Interviewer: The target is 5-hydroxyisourate hydrolase from Orchesella cincta: MASNPLTSHVLDTATGKPAVGIPVTLSKFENDVWRQISRKWAFQDTANRLRWTGWKSDIIEEFTPSKYKLTFETLAYYEGRGEKTFYPYIDVIFEIERSEEHYHVPILLSAYGYSTYRGS

The starting antibody Fv, numbered sequentially along each chain, is: VH: QVQLVQSGAEVKKPGASVKVSCKASGYIYSGAYIHWVRQAPGQGLEWIGEFLKSRGLPNYNEKFKSKATMTVDTSTNTAYMELSSLRSEDTAVYYCASSGYGPDGGLFDYWGQGTLVTVSS VL: DIQMTQSPSSLSASVGDRVTITCSASSSVDDLYWYQQKPGKAPKLLIYDASTLQSGVPSRFSGSGSGTDYTFTISSLQPEDIATYYCQQTKVPPQTFGQGTKVEIK

Modelled complex:
């Protein structure tokens, strides 16, 4: 079992570099509402993946099979660069069935497009 | 480099309102959160809420939801907090703070000097 | 709401002493900050993410812990360390502070 069951990163595809300084919120779907369970910032390069260090043994009890959402506050990144973007923010919603596995849920970001995938 | 300068002390009667300003001098990264925190005399720190600058998105402590209103004027780089229906227990120093990670990946944490609001009859 | 409880509420120590402050959360947190506040001044961030020193903070300050139990240590107390220290959790709104620990010199 990995000590960091969930990881992410934000890669700026126009520069090939991490999009540093983006707030990223993790929410869990419970009782018909999204409940925030963590907030971190994307501040690592791609060689050194962003890890939610608070998702160790204490977070594993929160990290049960459920629906989850990562919210990437990407507008802040582009405004800091003096650029416009099509996206005020990006939500990535996913469902976890086996909470003992490791999940990597990054975004590949540009000002007017993004993609995401499930990695490991 | 970045300074948060707050408006001056206020003396108010119960039932009045007050609006505290917090002007940033220098650069504040747009991904920053603006926080409001209060400290009653001789007491600890109490979080009022936060405002995500880039989206204009407030998030209030439920205790203060009907008391406080947070806004930001982006053209003047000034955050505001209005407190309504003041009572004597609202007497406190009110701080604004800005925190986040800049484009260079460094953590920043800036605090205003505080604004004393005194509520007395 | 996540309640943060600091211990002790105050302490008195000599210059050079090791000082330890604890912060206990009512439920697990994953992002814990430690602040120093001197009289009449705004709080100053010393430690974030439980154990990472803010830039410019002397190495005599340290933090450790995870889950519900966190520790802040001053390895060799200096006269300028007279202050009140606060922990803060930022995981789930409302963000909450410990009640503070006042540190004085004997």
């Amino acid at each position: 079992m990995a000590s960091n069951p969930l990881t992410s990163h934000v890669l700026d595809t126009a520069t090939g570099k991490p999009a540093v300084g983006i707030p990223v919120t993790l929410s869990k779907f419970e009782n018909d509402v999204w409940r925030q369970i963590s907030r971190k910032w994307a501040f690592q390069d791609t060689a050194n993946r962003l890890r939610w260090t608070g998702w160790k043994s204490d977070i594993i009890e929160e990290f049960t099979p459920s629906k989850y959402k990562l919210t990437f506050e990407t507008l802040a990144y582009y405004e800091g660069r003096g650029e416009k973007t099509f996206y005020p923010y990006i939500d990535v919603i996913f469902e976890i069935e086996r909470s003992e596995e490791h999940y990597h849920v990054p975004i590949l970001l540009s000002a007017y497009g993004y993609s995401t995938y499930r990695g490991s | 480099q970045v300074q948060l300068v707050q408006s001056g002390a206020e003396v108010k009667k119960p039932g009045a309102s007050v609006k505290v300003s917090c002007k940033a001098s220098g650069y504040i990264y747009s991904g920053a959160y603006i926080h409001w925190v209060r400290q009653a005399p001789g007491q600890g720190l109490e979080w009022i809420g936060e405002f995500l600058k880039s989206r204009g998105l407030p998030n209030y402590n439920e205790k203060f939801k009907s008391k406080a209103t947070m806004t930001v004027d982006t053209s003047t780089n000034t955050a505001y907090m209005e407190l309504s229906s003041l009572r004597s227990e609202d007497t406190a120093v009110y701080y604004c703070a800005s925190s986040g990670y800049g484009p260079d990946g460094g953590l920043f944490d800036y605090w205003g000097q505080g604004t004393l609001v005194t509520v007395s009859s | 709401d996540i309640q943060m409880t600091q211990s002790p509420s105050s302490l008195s120590a000599s210059v050079g002493d090791r000082v330890t402050i604890t912060c206990s959360a009512s439920s697990s947190v994953d992002d814990l900050y430690w602040y120093q506040q001197k009289p009449g001044k705004a709080p100053k961030l010393l430690i974030y993410d439980a154990s990472t020193l803010q830039s410019g903070v002397p190495s005599r300050f340290s933090g450790s812990g995870s889950g519900t139990d966190y520790t802040f240590t001053i390895s060799s107390l200096q006269p300028e360390d007279i202050a009140t220290y606060y922990c803060q959790q930022t995981k789930v709104p409302p963000q909450t502070f410990g009640q503070g620990t006042k540190v004085e010199i004997k």

Designer: Every structure and outcome here is a computed prediction, with nothing measured in an assay.

Interviewer: The first step is VL K91D, in CDR-L3. The lysine rests against target I37, and its backbone hydrogen-bonds to Q36. What happens?

Designer: The calculation favors it, so it becomes the parent, the best design so far. VL D91 forms a salt bridge with target K40, a hydrogen bond to S38 and a backbone pairing with R39. An acid probably suits this basic stretch better than a lysine. The pose also shifts, losing VH contacts with target A76, so the effect may not be purely local.

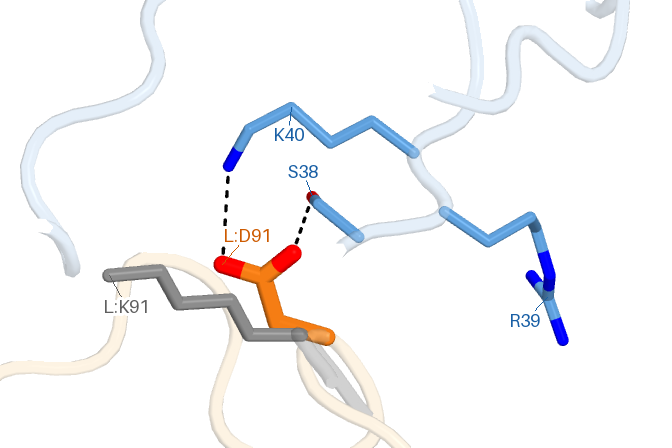
VL K91D beside target S38, R39 and K40, with the old binder overlaid on the new pose, the old side chain gray, the new one orange and target residues blue. Dashes in these pictures mark polar contacts in a single prediction; some don't hold up in repeat predictions, and the text doesn't count them.

Interviewer: Next come VH Y101D, VL S28N and VL D30F. VH Y101 lies against target V20, G21 and W41, and VL S28 against G54. VL D30 salt-bridges K40 and hydrogen-bonds to T53 and the G54 backbone.

Designer: This is expected to be a far weaker binder, and the parent stays. No reliable pose emerges, so there are no new contacts to read. Putting a charge on a nonpolar patch could be costly, as could replacing a polar partner of target K40 with a ring, but the substitutions cannot be judged separately.

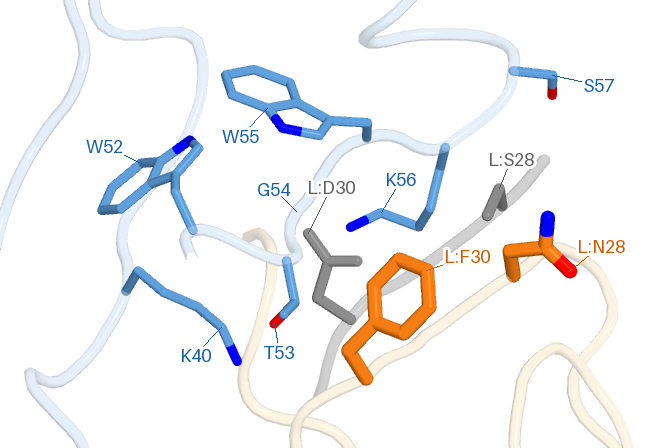
VL D30F and S28N, with target K40 and the stretch from W52 to S57.

Interviewer: What about VH Y101F, VH P103A and VL P93F? The tyrosine covers target V20, G21 and W41, VH P103 grazes G80, and VL P93 sits against Q36.

Designer: The combination is favored by the calculation and carried forward. VL F93 extends along target Q36 to R39 and pairs its backbone with I37. VH F101 keeps G21 and W41, while VH A103 still only grazes G80. Wider coverage of the strand, with a backbone NH that proline lacks, is a plausible reason, though no substitution is isolated.

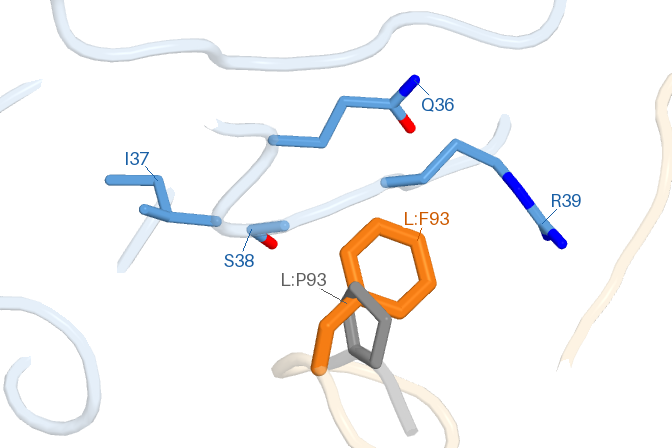
VL P93F beside target Q36, I37, S38 and R39.

Interviewer: In CDR-H1, VH G31 only brushes target P23, A76 and E79. How does G31V fare?

Designer: Predicted binding is about the same, so the glycine stays. The valine settles against target L75 and A76, but that added packing brings no evident benefit.

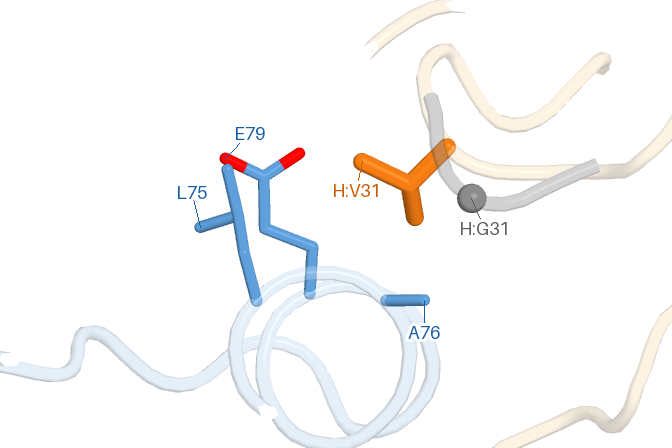
VH G31V near target L75, A76 and E79.

Interviewer: Now VH Y33Q with VH L52F. The tyrosine contacts target P23, R39 and W41, and the leucine contacts E73.

Designer: The calculation disfavors the pair, and both are dropped. VH Q33 retains only target W41, while VH F52 reaches P23 and R39 as well as E73. The new ring may be a poor replacement for the tyrosine's packing, although either substitution could be responsible.

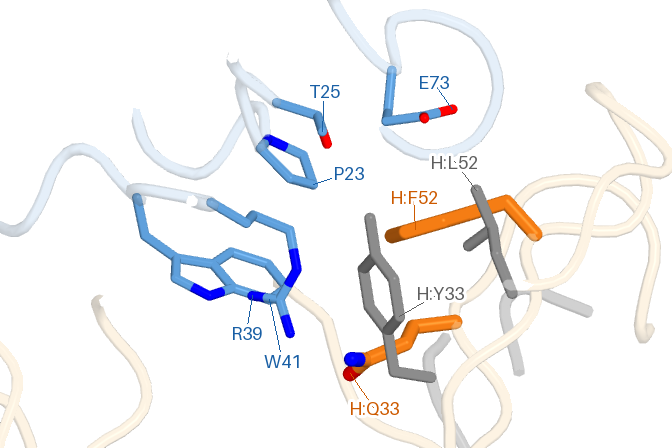
VH Y33Q and L52F, with target P23, T25, R39, W41 and E73.

Interviewer: VH S99 and VL D31 each make only glancing contact with target W41. What do VH S99E and VL D31E do?

Designer: Together they give what is expected to be a stronger binder, the new parent. VH E99 salt-bridges target R39, and both lies against and hydrogen-bonds to W41. VL E31 contacts K40 and F43 and hydrogen-bonds to the W41 backbone. Elsewhere, VH A103 gains a backbone bond with target G80. The longer side chains probably reach partners the short ones miss, though the credit belongs to the pair.

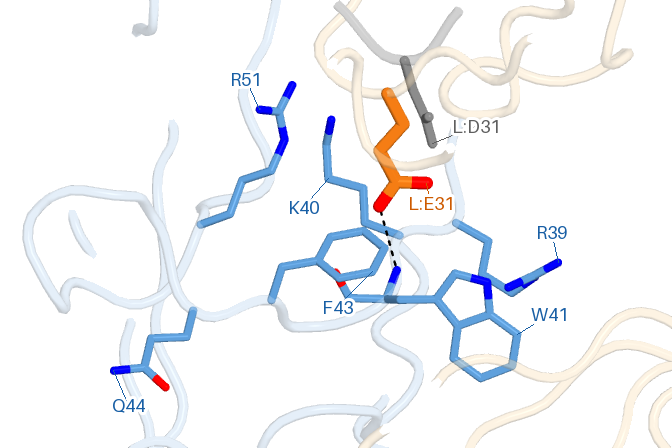
VL D31E among target R39, K40, W41, F43, Q44 and R51.

Interviewer: VH F101, in CDR-H3, now covers target V20, G21, W41 and F43. Does F101I matter?

Designer: The calculation sees little difference, and the parent is kept. Isoleucine holds target G21, W41 and F43, while the V20 contact and the VH A103 bond to G80 disappear. This patch seems to accept a nonpolar side chain without a ring.

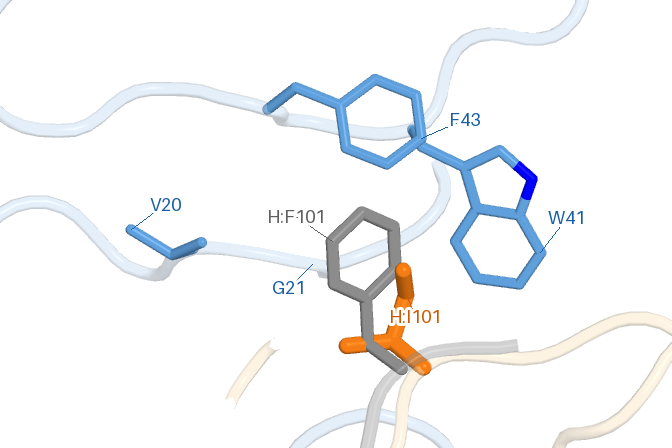
VH F101I with target V20, G21, W41 and F43.

Interviewer: And VL E31P? The glutamate lies along target K40 and F43 and bonds to the W41 backbone.

Designer: It comes out roughly level, so the glutamate remains. Proline touches only target F43, and neighboring VL D30 trades its K40 salt bridge for a backbone hydrogen bond. VL E31 therefore looks dispensable, which hints that VH E99 matters more in their shared step.

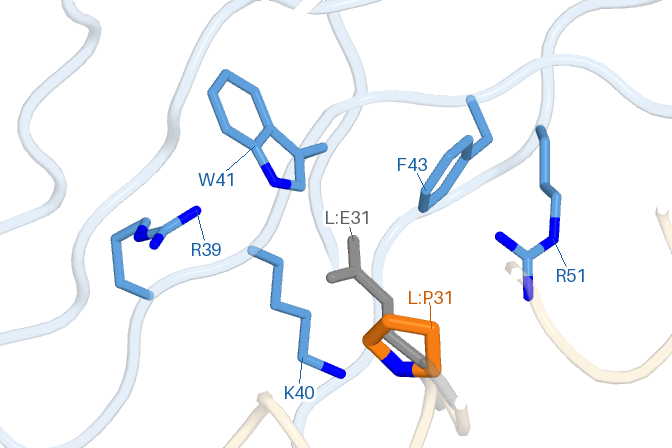
VL E31P near target R39, K40, W41, F43 and R51.

Interviewer: The next step combines VL V92I and VL Q95W. The valine skims target I37, S38 and K56, and the glutamine skims R39.

Designer: No real change in binding is predicted, and neither is adopted. VL I92 reaches target I59 and VL W95 leans on R39, while VL D91 loses its packing against K40. The gains and the loss may offset each other.

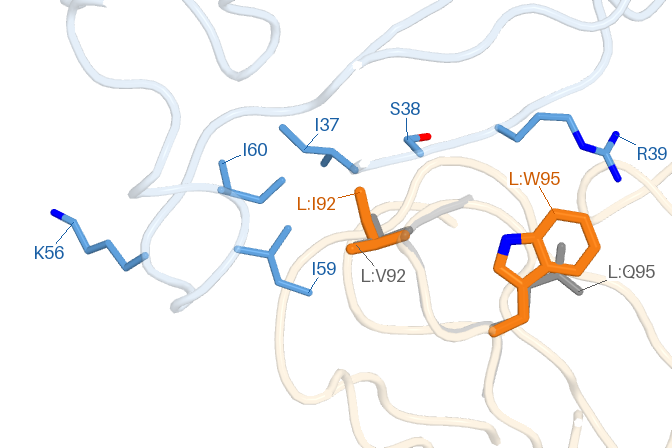
VL V92I and Q95W, with target I37, S38, R39, K56, I59 and I60.

Interviewer: Consider VH N59E, VL D30Q and VL E31Y. VH N59 hydrogen-bonds to target Q36. VL D30 salt-bridges K40 and touches R51, and VL E31 engages K40, F43 and the W41 backbone.

Designer: The set is neither favored nor disfavored, leaving the parent in place. VH E59 keeps the Q36 bond. VL Q30 hydrogen-bonds to target K40 and the backbones of R49 and R51, and VL Y31 keeps the glutamate's contacts while adding packing on W41. VL D91 loses one bond to S38. Hydrogen bonds can apparently stand in for the charge at VL 30, at least in this combination.

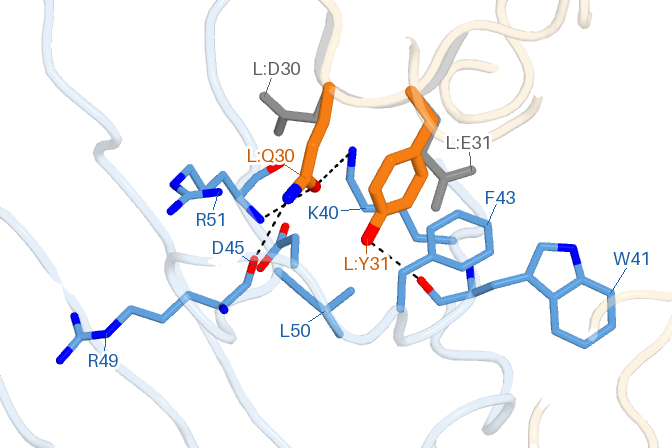
VL D30Q and E31Y, with target K40, W41, F43, D45, R49, L50 and R51.

Interviewer: What about VL V92H alone, given the valine's light contact with target I37, S38 and K56?

Designer: Expected binding hardly moves, and valine stays. Histidine likewise just skims target I37 and S38, suggesting that this side chain contributes little.

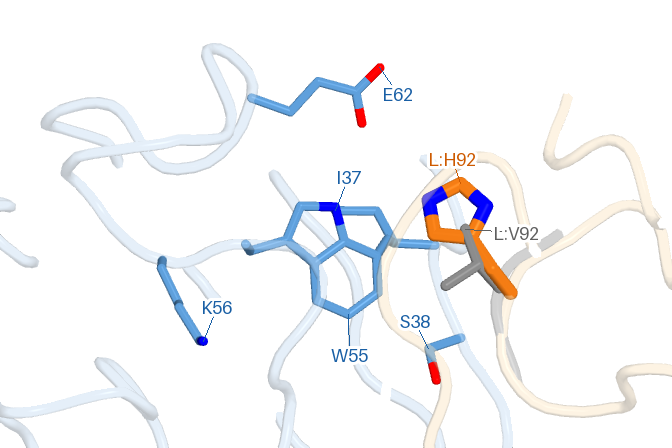
VL V92H near target I37, S38, W55, K56 and E62.

Interviewer: In CDR-L2, VL D49 rests against target F43. What does D49E give?

Designer: A tie with the parent in the calculation, so it is not kept. The glutamate also rests on target F43, and its extra length finds no new partner.

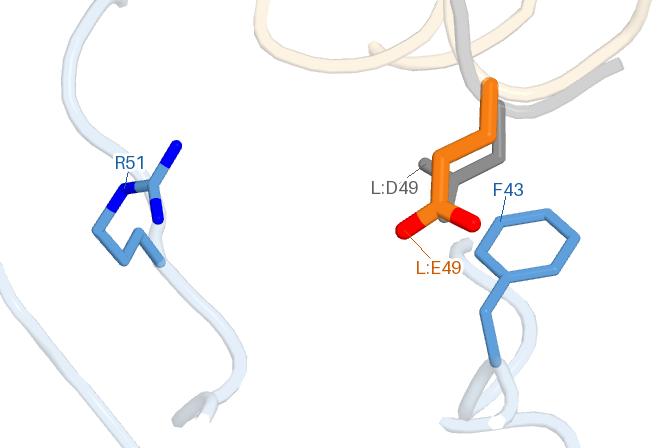
VL D49E with target F43 and R51.

Interviewer: Now VH F101L, VL D30S and VL F93G. VH F101 covers target V20, G21, W41 and F43. VL D30 salt-bridges K40 and touches R51. VL F93 spans Q36 to R39, its backbone paired with I37.

Designer: These are strongly disfavored by the calculation, and the parent stands. VL G93 keeps the backbone bond but loses all the ring's packing. VL S30 has only a hydrogen bond to target K40, and VH L101 holds G21, W41 and F43. The VH bonds to target Q36 and G80 also go. Since isoleucine at VH 101 and glutamine at VL 30 are tolerated, I suspect the missing VL 93 ring most, though that is an inference.

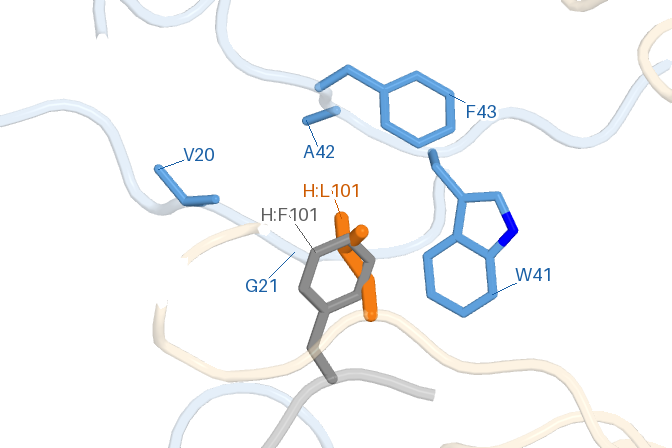
VH F101L with target V20, G21, W41, A42 and F43.

Interviewer: How about VH L107F with VL V29I? The leucine brushes target W41, and the valine has no consistent target contact.

Designer: The predicted strength is essentially unchanged, so neither is carried forward. VH F107 nestles against target W41 and F43, VL I29 still makes no lasting contact, and VH A103 loses its bond to G80. More aromatic packing does not automatically help.

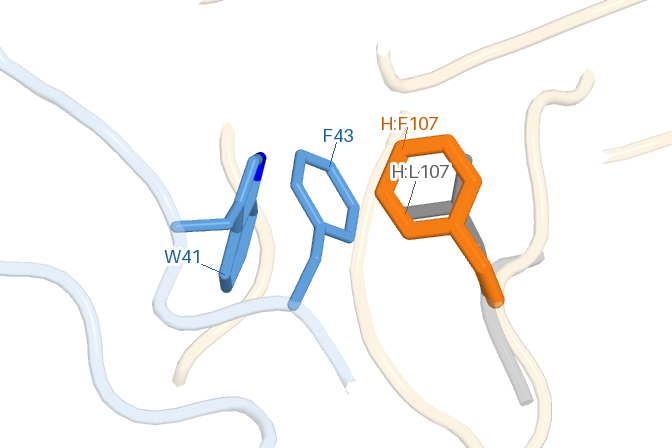
VH L107F beside target W41 and F43.

Interviewer: Which design is best overall?

Designer: The parent from step six, carrying VH S99E, Y101F and P103A with VL D31E, K91D and P93F. It is expected to be a far stronger binder than the start, and its interface is predicted with confidence.

Its sequence is: VH: QVQLVQSGAEVKKPGASVKVSCKASGYIYSGAYIHWVRQAPGQGLEWIGEFLKSRGLPNYNEKFKSKATMTVDTSTNTAYMELSSLRSEDTAVYYCASEGFGADGGLFDYWGQGTLVTVSS VL: DIQMTQSPSSLSASVGDRVTITCSASSSVDELYWYQQKPGKAPKLLIYDASTLQSGVPSRFSGSGSGTDYTFTISSLQPEDIATYYCQQTDVFPQTFGQGTKVEIK

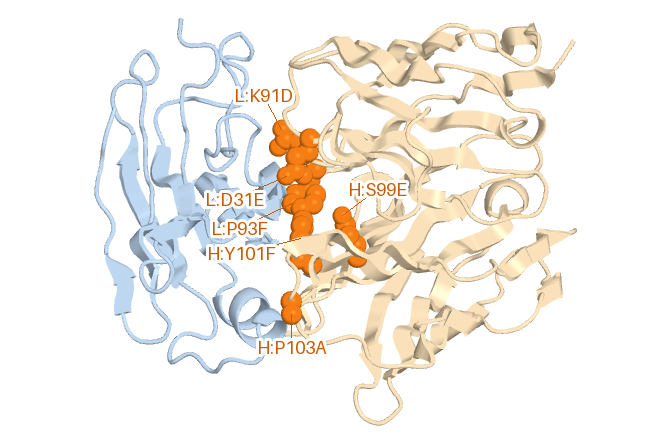
The whole final complex, with the target pale blue, the binder pale orange and side chains that differ from the start as orange spheres.

Interviewer: So what does this target want from a binder?

Designer: The predictions favor gripping the target's Q36 to F43 stretch with both acids and nonpolar side chains. VL D91 meets target K40, the one gain traced to a single substitution, while VH E50 and E99 meet R39. An aromatic at VL 93 covers target Q36 to R39, VH Y33 lies on P23, R39 and W41, and phenylalanine or isoleucine at VH 101 covers W41 and F43. Alongside, VH R55 pairs with target E73, and VL 30 seems to suit aspartate or glutamine reaching K40 and R51.

VL 31, 49 and 92 tolerate the replacements tried, and extra bulk at VH 31 or 107 brings no evident gain. The predictions argue against lysine at VL 91. Less certainly, because these come in combinations, they argue against a charge at VH 101, phenylalanine or serine at VL 30, and removing the rings at VH 33 or VL 93.